The binder covers an exposed strand of the target, a DUF1883 domain-containing protein from Pseudomonadota, along with the loops at either end. This surface offers backbone groups for hydrogen bonding, with charged side chains toward one end and aromatic ones toward the other. All structures and changes in binding described here come from computation, not from measurement.

Target: MKFLHTREHLEEGDVVVVQCSHQCNVRLTTDTNFSRFKQGGRHEYFGGFYKMLPARIAAPSTGYWNITIDIGGGSATITHSINIIRNS

Starting minibinder, 65 residues: DEQFQKLMEILESPDYKLKYIEIVEVAPDRYRVILEVEYKGFNRGSDMPMTREELEEVLRKAGLI

In silico complex, binder last:
Amino acid sequence: MKFLHTREHLEEGDVVVVQCSHQCNVRLTTDTNFSRFKQGGRHEYFGGFYKMLPARIAAPSTGYWNITIDIGGGSATITHSINIIRNS
Amino acid sequence: DEQFQKLMEILESPDYKLKYIEIVEVAPDRYRVILEVEYKGFNRGSDMPMTREELEEVLRKAGLI
């Protein structure tokens, strides 16, 4: 499955703001859960499917988080932006 | 399994709101279950395989059956 990905260090309460040209899944995952996501395995995440954009997802804890965006497949060209509001 | 037990703990809480559930039977007695909730101020989800027995327990705790 095609997805966009960036890995960022976030502090608890930082807010990831995602704009996307399409309704999309926006997920925040630990490294372990990101690895499982890539392998098609069981995984947990923060976020989910967003019918309305921008998506706003607070970091639940300090550490490295994987931010992924996908529309579930297909050949659509999507445009996006990721902004992080640091509240520390 | 830790992931399943964490889900059951959330579903036992009065503080969650179910946002999305998707259930796909992928083989006999094997379901892919996506569950997304709002819980303690966070949108969070899980995507995990379940047997029918596990799925029925989830549905029962969520008040869907």

At the start, G45, N43 and D47 in the binder's third strand pair through their backbones with target Y45, G47 and H43, respectively. The binder's first helix lies beside target R42 and E44. Each variant is made from, and compared with, the best sequence so far, called the working design.

## Variant 1

What follows from I34V, in the binder's second strand?

Prediction: The ranking is essentially unchanged. Isoleucine only grazes target Y45, and the smaller valine does the same, so the missing carbon seems to matter little. The working design keeps I34.

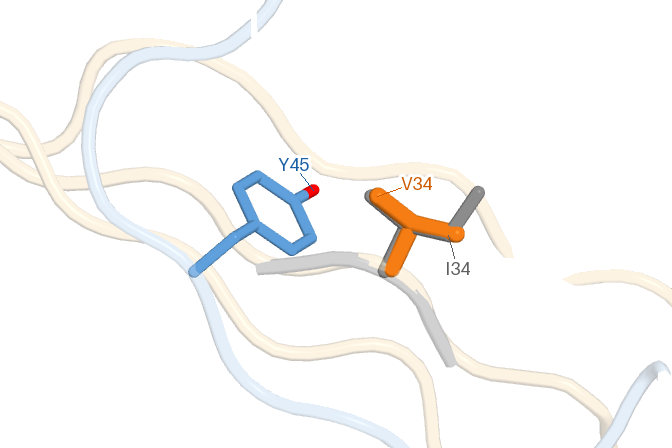
I34V is shown beside target Y45, with the old side chain in gray, the new one in orange and the target in blue. These views use one predicted model apiece and draw its polar contacts as dashes; the discussion ignores those that don't recur across predictions.

## Variant 2

How does the binder fare with Q3K in its first helix and N43I in its third strand?

Prediction: The pair is strongly disfavored by the calculation. Binder Q3 rests against target R42 and E44, whereas lysine only brushes R42. Isoleucine keeps the backbone bond to target G47 but loses the close fit against it. Binder D1 also loses its salt bridge to target R42, and binder K6 now sits near that arginine. Crowded positive charge may contribute, though neither swap is tested alone.

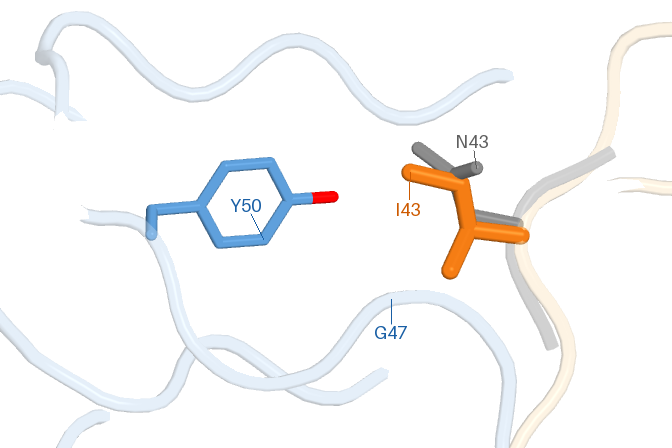
N43I is shown with target G47 and Y50.

## Variant 3

What does R44G do in the binder's third strand?

Prediction: Predicted binding is far weaker. Binder R44 lies against the ring of target F46, and with glycine there the binder cannot be placed reliably. Removing the side chain probably costs that contact and may loosen the strand.

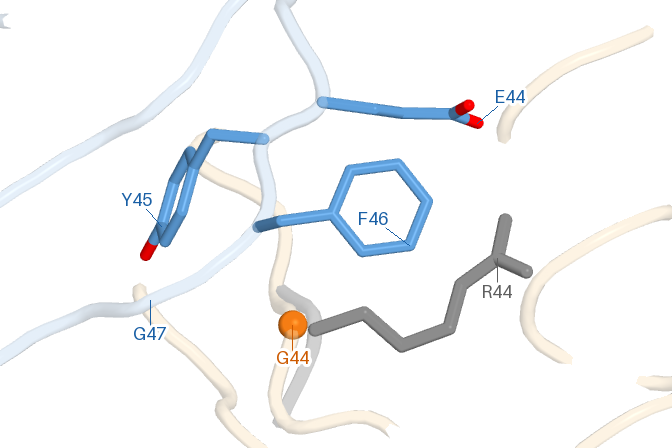
R44G is shown with target E44, Y45, F46 and G47.

## Variant 4

How does P49W, farther along the same binder strand, compare?

Prediction: It ranks lower. Proline sits against target R42, while tryptophan instead makes a backbone hydrogen bond to it. The compact, rigid proline ring may suit this spot better than a bulky indole.

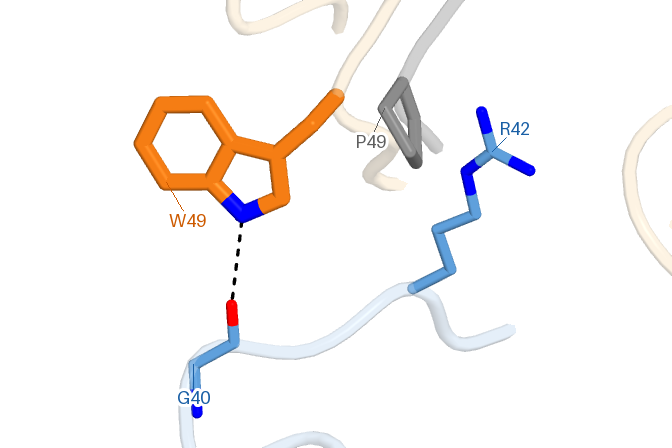
P49W is shown with target G40 and R42.

## Variant 5

What happens when the binder takes R44K?

Prediction: The swap is predicted to weaken binding. Lysine retains the positive charge and, like arginine, leans on target F46. The contacts do not explain the difference, but charge alone appears insufficient here.

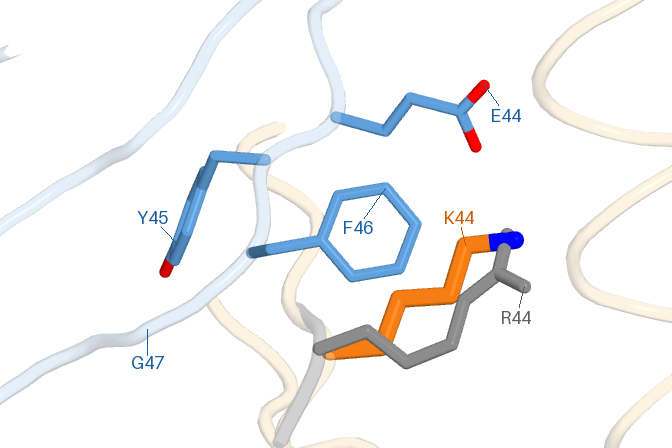
R44K is shown with target E44, Y45, F46 and G47.

## Variant 6

What comes of combining F42V and G45Y in the binder's third strand?

Prediction: The variant ranks far lower. Binder F42 normally covers a nonpolar patch formed by target F46, A58 and P60, and binder G45 pairs with the backbone of target Y45. After the swaps, no dependable arrangement emerges. Valine may be too short for the patch, tyrosine may crowd the paired strands, or both.

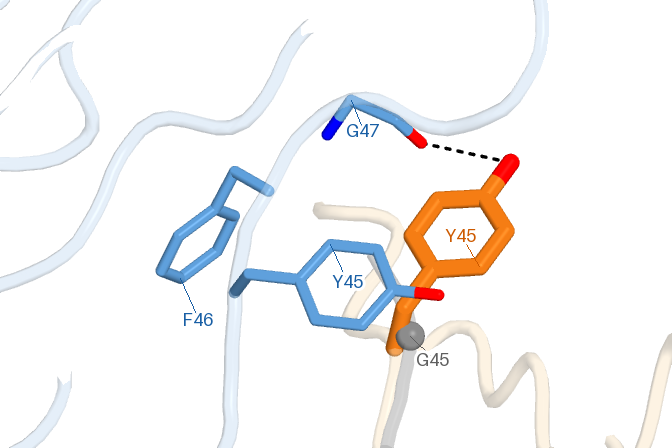
The binder's G45Y swap is shown with target Y45, F46 and G47.

## Variant 7

What is the effect of K6R in the binder's first helix?

Prediction: It is predicted to strengthen binding. Lysine forms a salt bridge with target E44, and arginine keeps that bridge while also settling against the glutamate. Its broad guanidinium group plausibly gives a closer fit. K6R enters the working design.

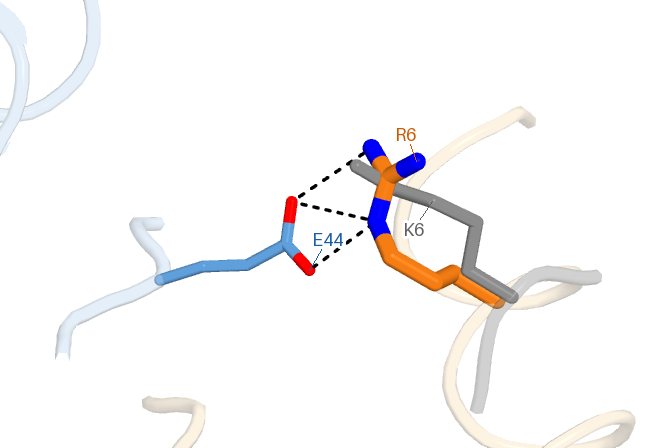
K6R is shown with target E44.

## Variant 8

How does R6Y fare at the same binder position?

Prediction: This variant is predicted to bind much more weakly. Tyrosine gives up the salt bridge and close contact with target E44 and finds no lasting partner. Binder Q3 also loses a hydrogen bond to the backbone of target H43. Together, lysine, arginine and tyrosine suggest that this position suits a long, positive side chain.

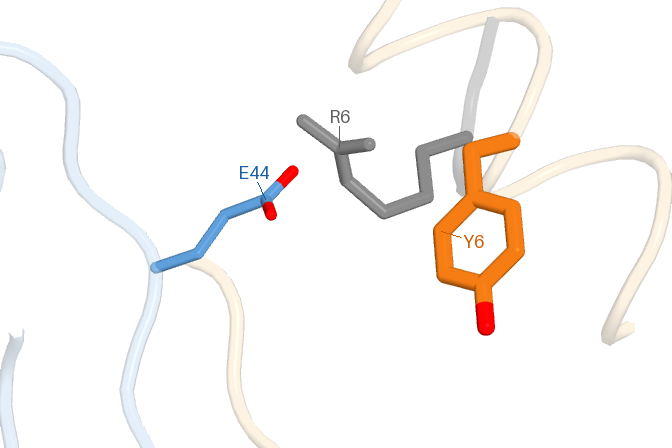
R6Y is shown with target E44.

## Variant 9

What follows from D1T at the binder's amino terminus together with E36S in its second strand?

Prediction: The calculation strongly disfavors them. Binder D1 forms a salt bridge with target R42. Binder E36 nestles against target Y45 and G48, hydrogen bonding to Y45 and to the backbone of F49. With both carboxylates gone, the modelled complex is too uncertain to assign contacts, and the loss cannot be divided between the swaps.

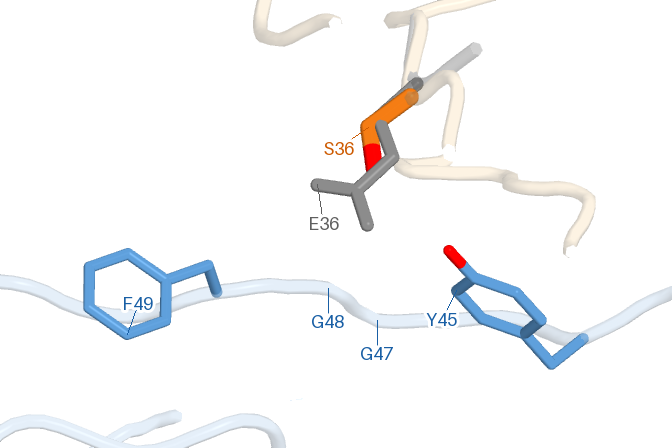
E36S is shown with target Y45, G47, G48 and F49.

## Variant 10

How do E36Y and R44H, on neighboring binder strands, perform together?

Prediction: They rank far lower. In the working design, E36 hydrogen bonds to target Y45 and F49, while R44 meets target F46 and forms a salt bridge with target E44. The variant has no trustworthy placement. Rings may be unable to reproduce what these flexible, charged side chains do.

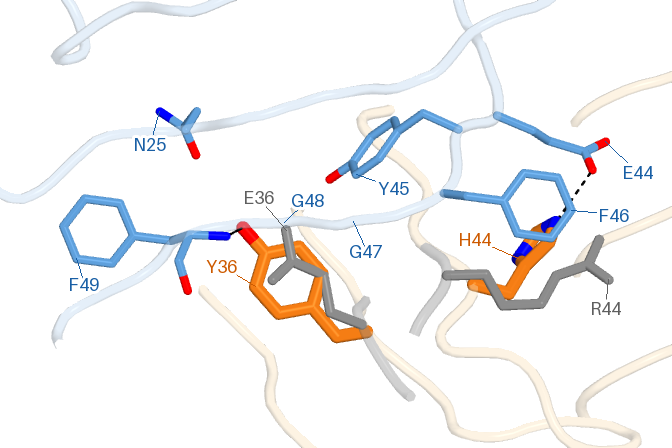
E36Y and R44H are shown with target N25, E44, Y45, F46, G47, G48 and F49.

## Variant 11

What happens with Q3I in the binder's first helix plus N43D, R44N and S46A in its third strand?

Prediction: Predicted binding is much weaker. Beforehand, binder Q3 touches target R42, H43 and E44, binder N43 pairs with target G47, and binder R44 reaches target E44 and F46. Binder S46 makes only glancing contact. The variant cannot be positioned with confidence, so which swap matters most stays unknown.

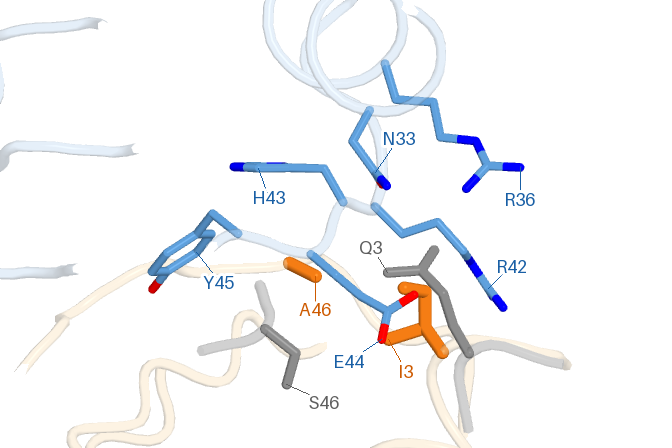
Q3I and S46A are shown with target N33, R36, R42, H43, E44 and Y45, with the variant laid onto the earlier design's pose.

## Variant 12

How does the binder respond to E36G in its second strand and D47S in its third?

Prediction: The pair is predicted to weaken binding greatly. Glycine loses the glutamate's contacts with target Y45, G48 and F49. Serine preserves the backbone bond to target H43 but no longer fits closely against it. New contacts appear, from binder Q3, R32 and M48 to target N33, G40 and R42 respectively, yet they apparently do not compensate.

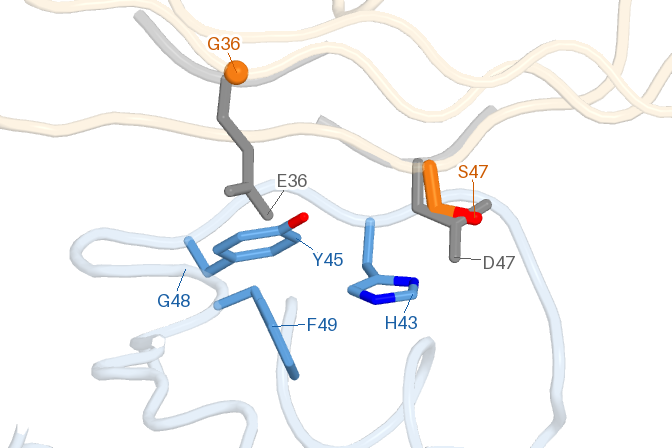
D47S and E36G are shown with target H43, Y45, G48 and F49.

## Variant 13

What do D1N at the binder's amino terminus and F42I in its third strand bring?

Prediction: The variant is disfavored by the calculation. Asparagine reduces the salt bridge with target R42 to a hydrogen bond. Isoleucine still touches target F46 but misses A58 and P60, and binder Q3 loses its bond to the backbone of target H43. Less charge pairing and less nonpolar coverage could each contribute.

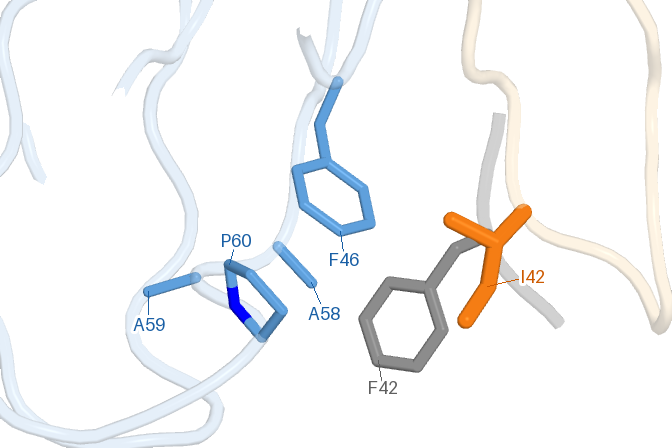
F42I is shown with target F46, A58, A59 and P60.

## Variant 14

What comes of the adjacent swaps N43Q and R44L in the binder's third strand?

Prediction: The variant is predicted to bind more tightly. Glutamine keeps the pairing and contact with target G47 and adds another hydrogen bond to its backbone. Leucine gives up the salt bridge to target E44 but stays against target F46, a natural partner for a nonpolar side chain. Binder M48 also comes to rest on target R42. Neither swap is isolated, and both enter the working design.

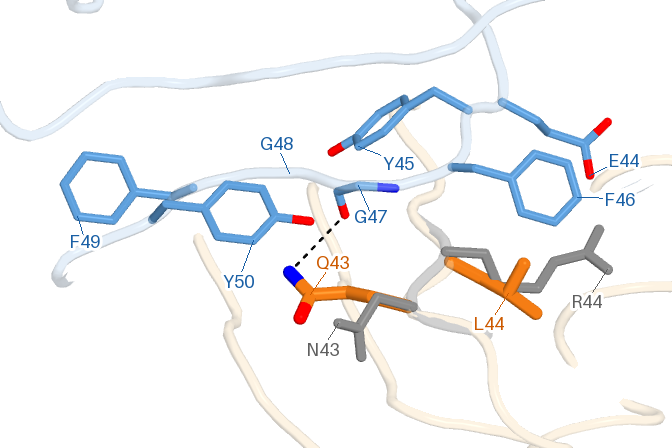
N43Q and R44L are shown with target E44, Y45, F46, G47, G48, F49 and Y50.

## Variant 15

How does V26I in the binder's first strand fare alongside L44R in its third?

Prediction: The pair ranks lower. Neither residue at binder position 26 engages the target consistently, and arginine, like leucine, lies against target F46. Elsewhere, target R42 loses a hydrogen bond from binder Q3 and its contact with binder M48. These indirect losses may explain the drop, but cannot be traced to one swap.

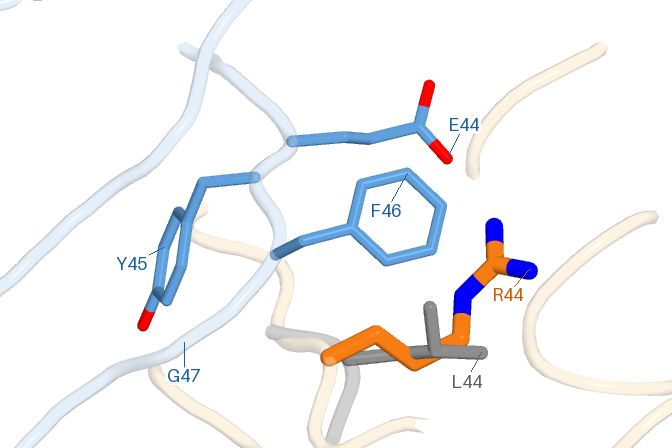
L44R is shown with target E44, Y45, F46 and G47.

## Variant 16

What follows from Q3M in the binder's first helix with Q43Y, L44R and S46V in its third strand?

Prediction: The set is favored by the calculation. Methionine trades glutamine's hydrogen bonds for contact along target R42, H43 and E44. Tyrosine keeps the backbone pairing with target G47, spreads across G47, G48 and Y50, and hydrogen bonds to the backbone of F49. Arginine still meets target F46, and valine, like serine, only skims the target.

Elsewhere, binder Y20 reaches target F49 and binder D47 gains a salt bridge with target R27. On the other hand, binder R32 approaches that same positive residue, and binder P49 leaves target R42. Broader coverage plausibly outweighs these costs, though the credit belongs to the group. All four swaps enter the working design.

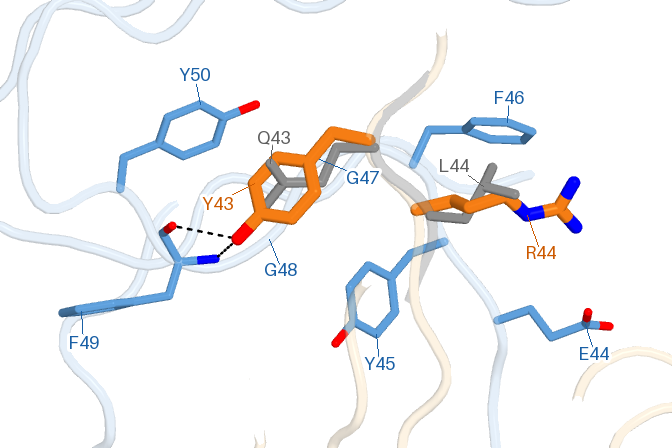
Q43Y and L44R are shown with target E44, Y45, F46, G47, G48, F49 and Y50.

## Variant 17

What happens with M3Q and R6E in the binder's first helix plus F42Y and D47S in its third strand?

Prediction: Predicted binding is weaker. Glutamine touches and hydrogen bonds to target R42 but lacks methionine's contact with target H43 and E44. Binder E6 puts a negative charge beside target E44, where there was a salt bridge. Tyrosine preserves contact with target F46 and P60. Serine keeps the backbone bond to target H43 but loses the close fit there and the bridge to target R27.

Binder R44 regains a bridge to target E44, binder P49 returns to target R42, and binder R32 no longer crowds target R27. The lost charge pairs may outweigh these gains. The working design stays as it is.

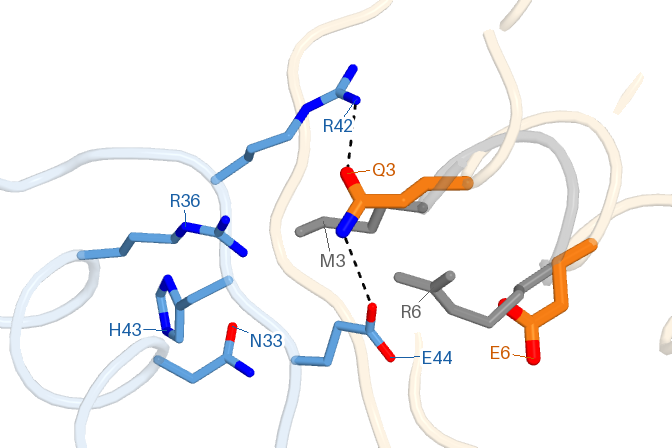
M3Q and R6E are shown with target N33, R36, R42, H43 and E44.

## The resulting design

Variant 16 is the best overall. It differs from the start by Q3M, K6R, N43Y and S46V, ranks far higher, and has a confidently predicted interface.

Final sequence: DEMFQRLMEILESPDYKLKYIEIVEVAPDRYRVILEVEYKGFYRGVDMPMTREELEEVLRKAGLI

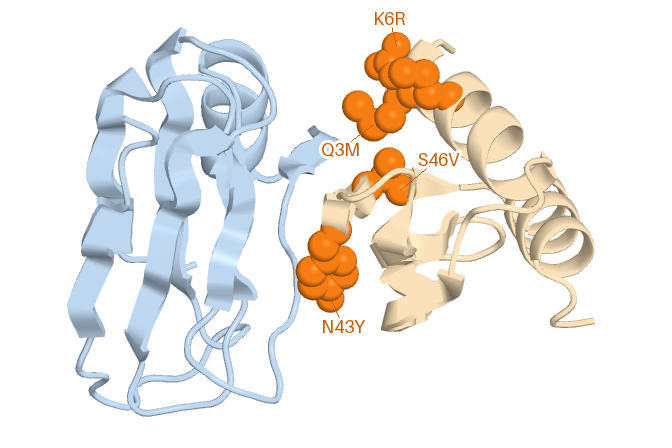
The whole final complex is shown with the target in pale blue, the binder in pale orange and the side chains that differ from the start as orange spheres.

## What this target wants

The predictions favor a binder strand whose positions 43, 45 and 47 pair with the backbone of target G47, Y45 and H43. Among the side chains, single swaps give the clearest guidance. They favor arginine at binder position 6, facing target E44, and proline over tryptophan at 49. At binder position 44, against target F46, they favor arginine over lysine or glycine, although leucine also appears there in a favored combination.

The remaining preferences come from grouped swaps and are less certain. The best-ranked binder uses F42 to cover target F46 and P60, Y43 to span the target loop from G47 to Y50, and M3 to lie along target R42 to E44. It keeps glycine at 45 and three acidic side chains: D1 for target R42, D47 for target R27, and E36 for target Y45 and the backbone of F49.

The predictions argue against removing the positive charge at binder position 6 or the side chain at 44. More tentatively, they discourage shrinking binder F42, adding bulk at 45, placing lysine at 3 and neutralizing D1 or D47. Binder E36 calls for particular care, since every variant that replaces it ranks far lower, though always with another swap alongside.